# Shaping a minibinder against a Mucilaginibacter PIN domain protein

Target sequence: MIFDTNILIYLSKYIINPQDIITTNSSISIVTKIEALGFGFKDPEEHSLLSAICNELKIISLSDHIAEETIRLRTKYKIKLPDAIIYATSVVEGLPLLTNNIADFKQLDGKVKLINPFST

Starting binder: SIIESVRKIIRVAIRFLKGKKAGRYLYEIVQELKDSENIRKEFEEFFKEVEEEYREAKRRVEEGKATEEAKEEYGILRIAVIFLGLIAVRLKEQ

Computed backbone of the complex, before any changes:
């Protein structure tokens, strides 16, 4: 399962329990790691918590295959670059995308199962 | 009582989060939890208590009635509950 950036934030605040959703197949895009850890935190403990959470996840690099899929999505749909990369990563890896913002992805090509951790 | 136990856990958690030698200690802790049902049961009970304390501390801070001491306890409990949660993740991984 691919996690978006907001899922990492929720884990770092124990809004979502790590033991409930993190498995051996839990993954993030390298772009998600960059966004989460590259943010200017006021609290150094929050950066450390996010880093520890990322260490429990598989980090998926931005391969040429994912880049080509990202380009395809961006030519057909009006989608922000980070969201396009995350969705393309889910397409290439054949994994569901865990996000609390289904609306950002719902209108794409339907190749990815979208899961909201706060709903049924 | 539970706050003193949490402060000890935070020292281990800080070492783990900073990538120091605490990784060896964490590996040994996880192995002990896998190898002993009694120790795993005590961990699970303690983790549940920390979760309850964290939720209560969070509620007090969000209601805006918290002292500075209560805000400090909330921060300590947040680090502890996340660290214990990451141990629980590793227990599921074998």
């Amino acid at each position: 399962m691919i996690f978006d950036t907001n899922i990492l934030i929720y884990l770092s605040k124990y809004i979502i329990n790590p033991q409930d959703i993190i498995t051996t197949n839990s993954s993030i895009s390298i772009v998600t790691k960059i966004e989460a850890l590259g943010f200017g935190f006021k609290d150094p403990e929050e950066h450390s918590l996010l880093s520890a959470i990322c260490n429990e996840l598989k980090i998926i690099s931005l391969s040429d295959h994912i880049a080509e899929e990202t380009i395809r999505l961006r030519t057909k749909y009006k989608i922000k670059l980070p969201d396009a990369i995350i969705y393309a990563t889910s397409v290439v890896e054949g994994l569901p995308l865990l996000t609390n913002n289904i609306a950002d992805f719902k209108q794409l090509d339907g190749k990815v199962k979208l899961i909201n951790p706060f709903s049924t | 009582s539970i706050i003193e136990s949490v402060r000890k856990i935070i020292r281990v958690a800080i070492r783990f989060l900073k990538g120091k030698k605490a990784g060896r200690y964490l590996y040994e802790i996880v192995q002990e939890l896998k190898d002993s049902e009694n120790i795993r049961k005590e961990f699970e009970e303690f983790f549940k208590e920390v979760e309850e304390e964290y939720r209560e501390a969070k509620r007090r801070v969000e209601e805006g009635k918290a002292t500075e001491e209560a805000k400090e306890e909330y921060g300590i409990l947040r680090i502890a509950v996340i660290f214990l949660g990451l141990i629980a993740v590793r227990l599921k991984e074998q």

The target is a PIN domain-containing protein from Mucilaginibacter, possibly one domain of it. Its site has a largely nonpolar centre of Tyr14, Pro18, Leu49 and Ile53, bordered by Gln19 and the acidic Asp43, Glu45, Glu46 and Glu56. The 94-residue binder initially engages it mostly through helix 4.

All structures and binding outcomes here are computed predictions, and none has been measured. Each step edits the template, the best binder so far. Because edits come in groups, their individual effects can only be inferred.

## Step 1: Ala22Ile, Ile82Val, Gly85Ser

These edits give a better predicted binder, which becomes the template. On helix 4, Val82 keeps isoleucine's contacts with target Ser12, Tyr14 and Leu49, while Ser85 rests against target Pro18, which glycine only grazed. Binder Leu86 gains target Ile53, suggesting a closer fit for the helix. The new Ile22 just brushes target Asn55.

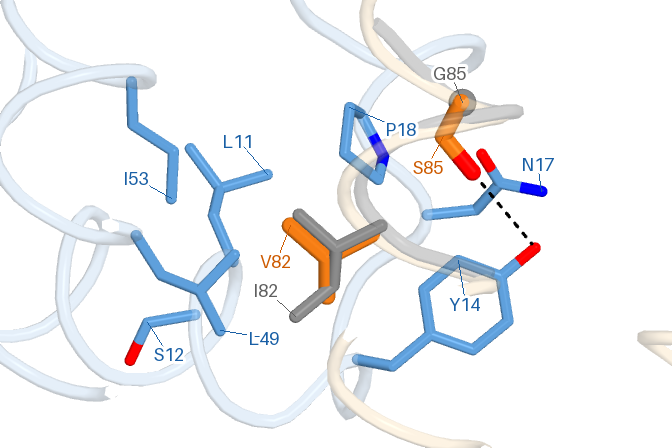
Ile82Val and Gly85Ser near target Tyr14, Pro18 and Leu49, with old side chains gray, new ones orange and target residues blue. Here and below, any dashes link polar atoms that lie close in one sampled model; the description keeps to bonds found in a majority of the models.

## Step 2: Phe47Tyr, Glu56Lys

Predicted affinity is higher, and both edits are kept. On helix 3, Phe47 scarcely reached target Tyr14 and Gln19, whereas tyrosine, with its added hydroxyl, hydrogen-bonds to both. This probably explains the gain, since binder position 56 has no lasting target contact before or after.

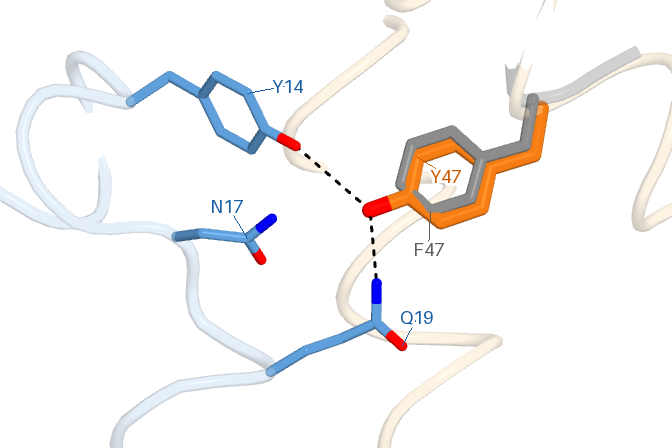
Phe47Tyr beside target Tyr14, Asn17 and Gln19.

## Step 3: Val82Leu, Ala88Val

The pair makes a far poorer predicted binder and is dropped. Leu82 touches more of the target than valine did, but binder Arg78 loses its hydrogen bond to the target Ser12 backbone, and binder Leu86 leaves target Ala52. Position 88 still meets target Gln19. Extra bulk may wedge helix 4 away.

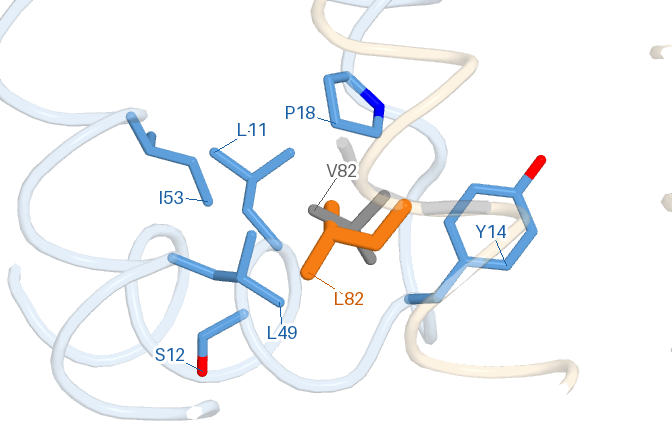
Val82Leu among target Tyr14, Pro18, Leu49 and Ile53.

## Step 4: Ile14Leu, Ile79Lys, Val89Ile, Lys92Arg

With higher predicted affinity, this variant becomes the template. On helix 1, Leu14 extends beyond target Glu45 to Ser48 and Leu49, and its backbone hydrogen-bonds to that serine. Lys79 adds salt bridges to target Asp43 and Glu45, which isoleucine cannot form. Further along helix 4, Ile89 keeps valine's partners, and Arg92 bonds to the backbone of target Gln19 and Ile22.

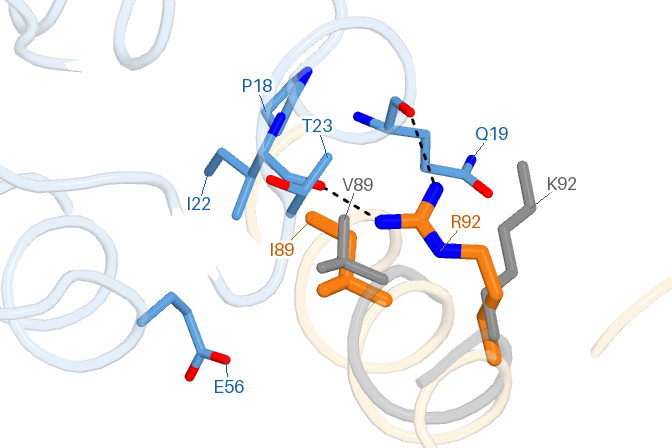
Val89Ile and Lys92Arg near target Pro18, Gln19 and Ile22.

## Step 5: Ile10Val, Arg55Tyr, Val81Ala

The result is a better predicted binder, and all three edits carry forward. Though smaller than their predecessors, Val10 still meets target Glu45 and Ala81 still meets target Tyr14, which Tyr55 now grazes. The contacts do not clearly explain the gain.

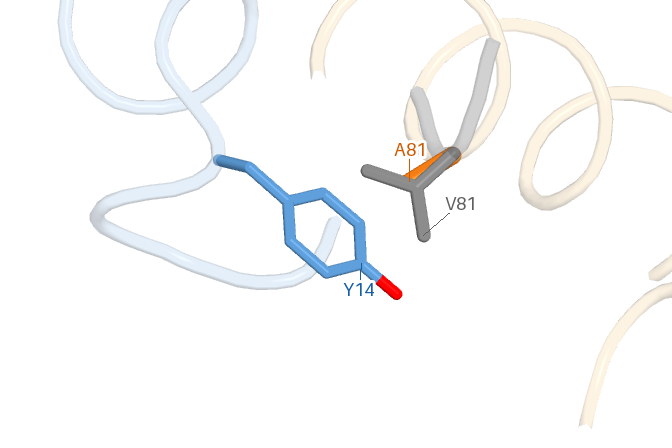
Val81Ala beside target Tyr14.

## Step 6: Arg78Glu, Arg92Asn

Predicted affinity is lower, so the template stands. Glu78 gives up the salt bridge to target Glu46 and the bond to the target Ser12 backbone, bringing negative charge to an acidic region. Asn92 seems too short for arginine's bonds to the target backbone.

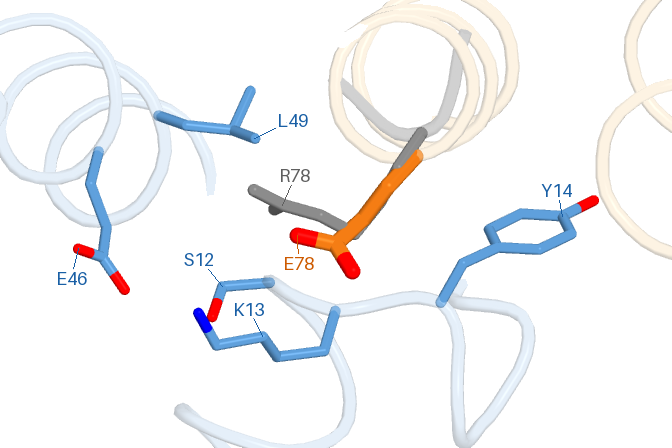
Arg78Glu near target Ser12, Lys13 and Glu46.

## Step 7: Arg15Leu, Leu17Ile, Arg90Ile

This variant is a poorer predicted binder and is set aside. Arg15 paired with target Glu45 and Arg90 with target Glu56, and their nonpolar replacements forfeit both salt bridges, a likely cause of the decline. Binder position 17 stays marginal.

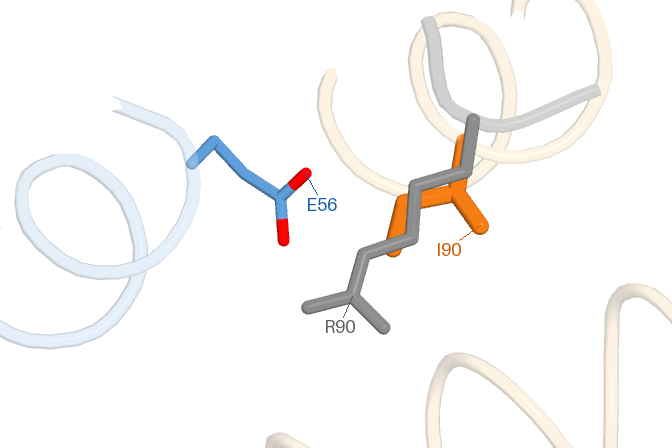
Arg90Ile beside target Glu56.

## Step 8: Tyr47Leu, Tyr54Phe, Glu93Gln

These edits lower predicted affinity and are not kept. Leu47 cannot reproduce tyrosine's hydrogen bonds to target Tyr14 and Gln19, plausibly the main cost, though binder Leu14 also loses target Ser48. Phe54 stays against target Tyr14, and Gln93 settles on target Thr24.

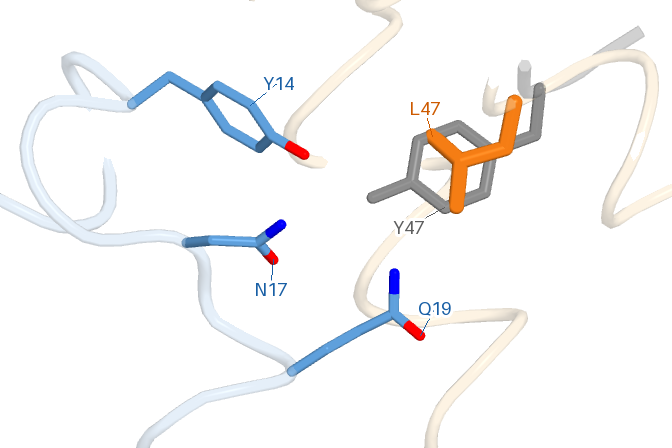
Tyr47Leu near target Tyr14, Asn17 and Gln19.

## Step 9: Arg15Asn, Val82Trp, Ala88Leu

Predicted affinity falls sharply, leaving the template unchanged. Trp82 reaches the backbone of target Leu11, but the binder shifts, apparently to accommodate the large ring. Asn15 loses the salt bridge to target Glu45, and Leu88 only skims target Gln19, where alanine sat closely.

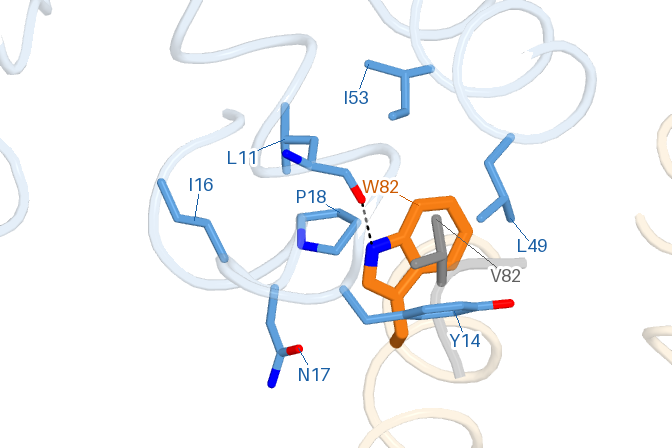
Val82Trp among target Leu11, Tyr14, Pro18 and Leu49.

## Step 10: Leu14Asn, Val82Gln, Ser85Tyr

A much poorer predicted binder results and is discarded. It cannot be placed reliably on the target, so its contacts are unknown. Polar amides may suit target Leu49 less than leucine and valine do, and tyrosine may crowd target Pro18.

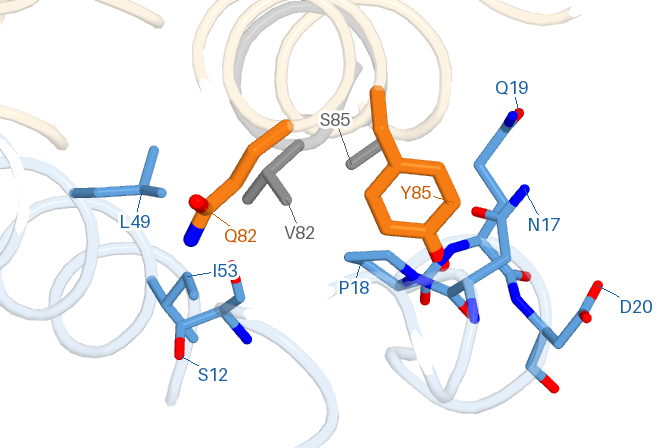
Val82Gln and Ser85Tyr, laid onto the template's pose, near target Pro18, Gln19 and Leu49.

## Step 11: Leu26Met, Tyr54His, Ala80Gly

This combination is a better predicted binder and takes over as template. His54 lies against target Tyr14 as tyrosine did, Met26 remains peripheral, and position 80 has no steady target contact. Any benefit may be indirect, as binder Tyr55 now engages target Tyr14 and binder Leu86 regains target Pro18.

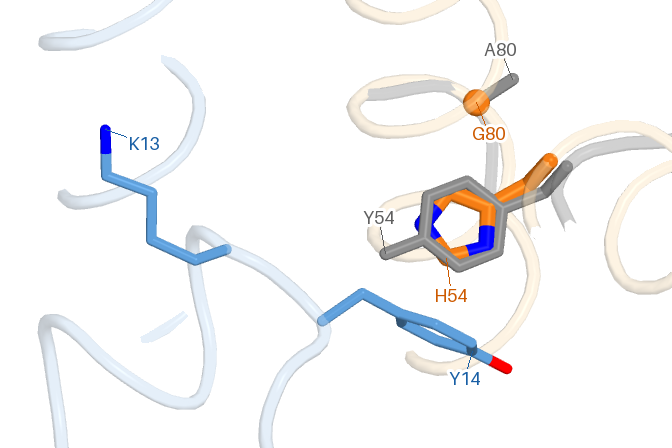
Tyr54His and Ala80Gly with target Lys13 and Tyr14.

## Step 12: Arg11Lys, Lys34Arg, Lys58Leu

Predicted affinity is about the same, and the template is retained. Position 11 only brushes target Glu45 with either side chain, and positions 34 and 58 make no lasting target contact, so the interface probably changes little.

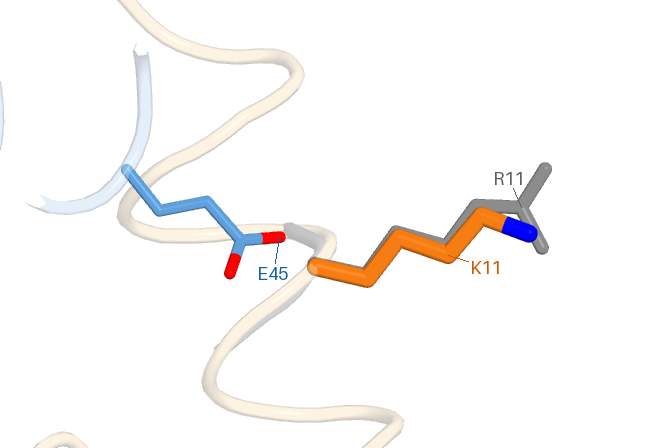
Arg11Lys near target Glu45.

## Step 13: Leu14Tyr, Ile22Thr, Ala81Gly, Arg92Met

The four edits give far lower predicted affinity and are dropped. The binder's new tyrosine trades target Leu49 for Pro44, and neighbouring Arg15 loses its salt bridge, suggesting that the ring unsettles helix 1. Gly81 hardly reaches target Tyr14, Met92 lacks arginine's hydrogen bonds, and Thr22 stays peripheral.

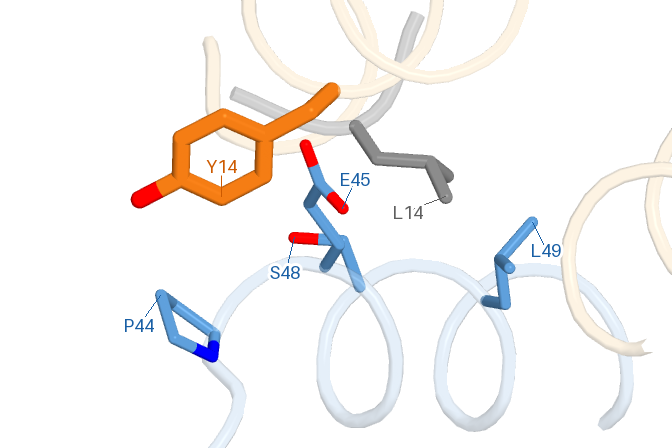
Leu14Tyr near target Pro44, Glu45, Ser48 and Leu49.

## Step 14: Ile22Tyr, Glu51Lys, Tyr55Asp

The variant is a comparable predicted binder, so the template stays. Lys51 loses glutamate's hydrogen bonds to target Tyr14 and Asn17, and Asp55 leaves the interface. Meanwhile Tyr22 rests on target Ala52 and binder Lys18 bonds to target Ser48. Either the gains offset the losses, or these contacts matter little.

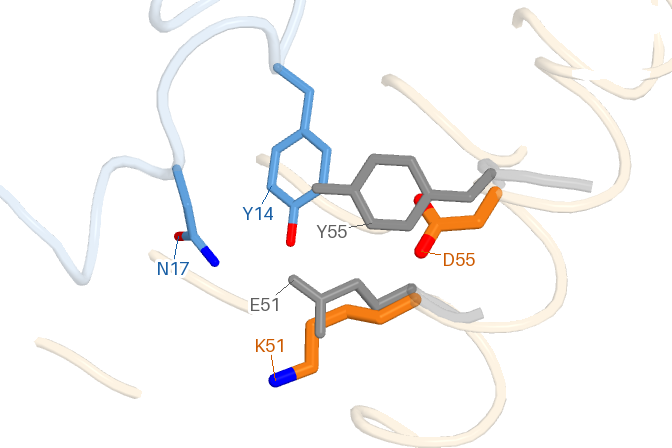
Glu51Lys and Tyr55Asp near target Tyr14 and Asn17.

## Step 15: Leu14Tyr, Tyr47Pro, Ser85Asn

Predicted affinity is much lower, and none of the edits is kept. Tyrosine at binder position 14 again misses target Leu49. Pro47 loses its predecessor's target contacts and may distort helix 3. New hydrogen bonds from Asn85 to target Tyr14 and Gln19 evidently do not compensate.

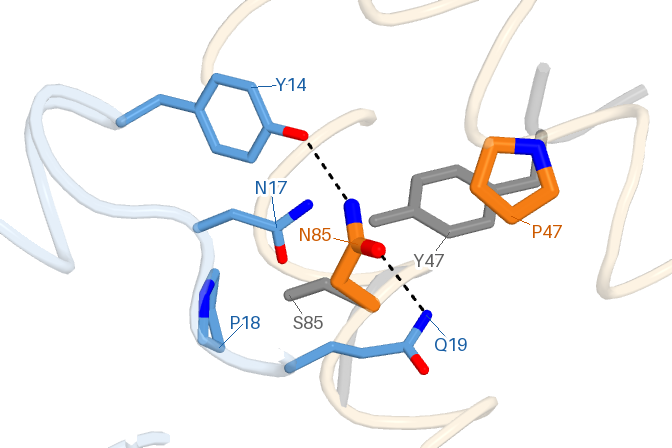
Ser85Asn and Tyr47Pro near target Tyr14, Pro18 and Gln19.

## Step 16: Leu14Ser, Gly19Asn, Tyr74Glu

These changes yield a poorer predicted binder and are set aside. Ser14 seems too small to span target Glu45, Ser48 and Leu49, and binder Arg15 again loses its salt bridge. Positions 19 and 74 give up only faint contacts.

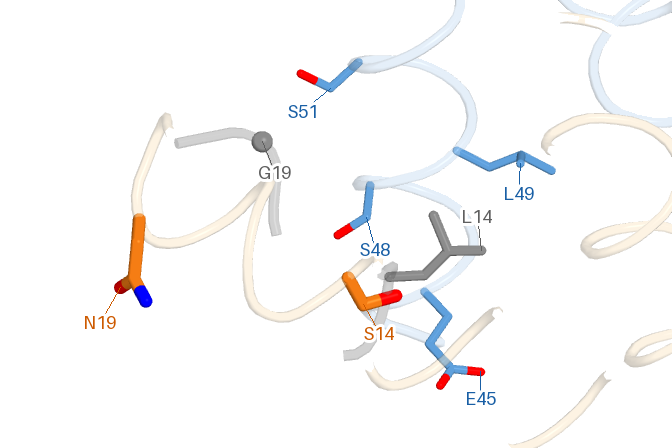
Leu14Ser and Gly19Asn with target Glu45, Ser48, Leu49 and Ser51.

## Step 17: Leu14Ile, Tyr47Glu, Lys79Glu

Predicted affinity drops steeply, and the template holds. Lys79 formed salt bridges with target Asp43, Glu45 and Glu46, whereas Glu79 sits near that aspartate and probably repels it. Ile14 retains only target Glu45, and Glu47 bonds to target Gln19 but no longer to Tyr14.

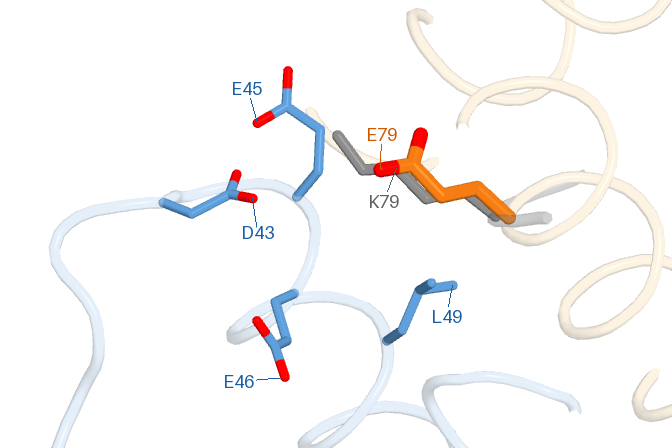
Lys79Glu near target Asp43, Glu45, Glu46 and Leu49.

## What this target wants

The best design is the template from step 11, a far better predicted binder than the start, with a confidently modelled interface. It carries the edits of steps 1, 2, 4, 5 and 11.

Final binder: SIIESVRKIVRVALRFLKGKKIGRYMYEIVQELKDSENIRKEFEEFYKEVEEEHYKAKRRVEEGKATEEAKEEYGILRKGAVFLSLIAIRLREQ

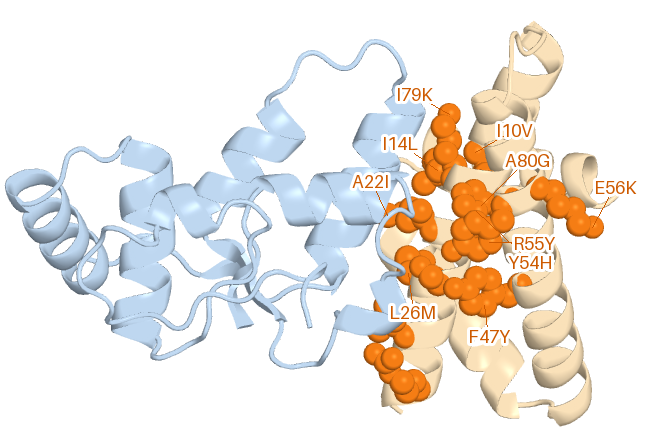
The final complex, with the target pale blue, the binder pale orange and side chains that differ from the start as orange spheres.

At the centre, the predictions favor compact side chains on binder helix 4: Ala81, Val82, Ser85 and Ala88 lie across target Tyr14, Pro18, Gln19 and Leu49. Binder Leu86 and Ile89 extend this packing, as does Leu14 from helix 1.

Around the rim, they favor positive charge and hydrogen bonding. Binder Arg15, Arg78, Lys79 and Arg90 pair with the target's acids, binder Arg92 bonds to its backbone, and binder Tyr47 bridges target Tyr14 and Gln19.

Although no edit is tested alone, the predictions argue against enlarging binder positions 82, 85 and 88, replacing Leu14 or Tyr47, and removing or reversing those positive charges.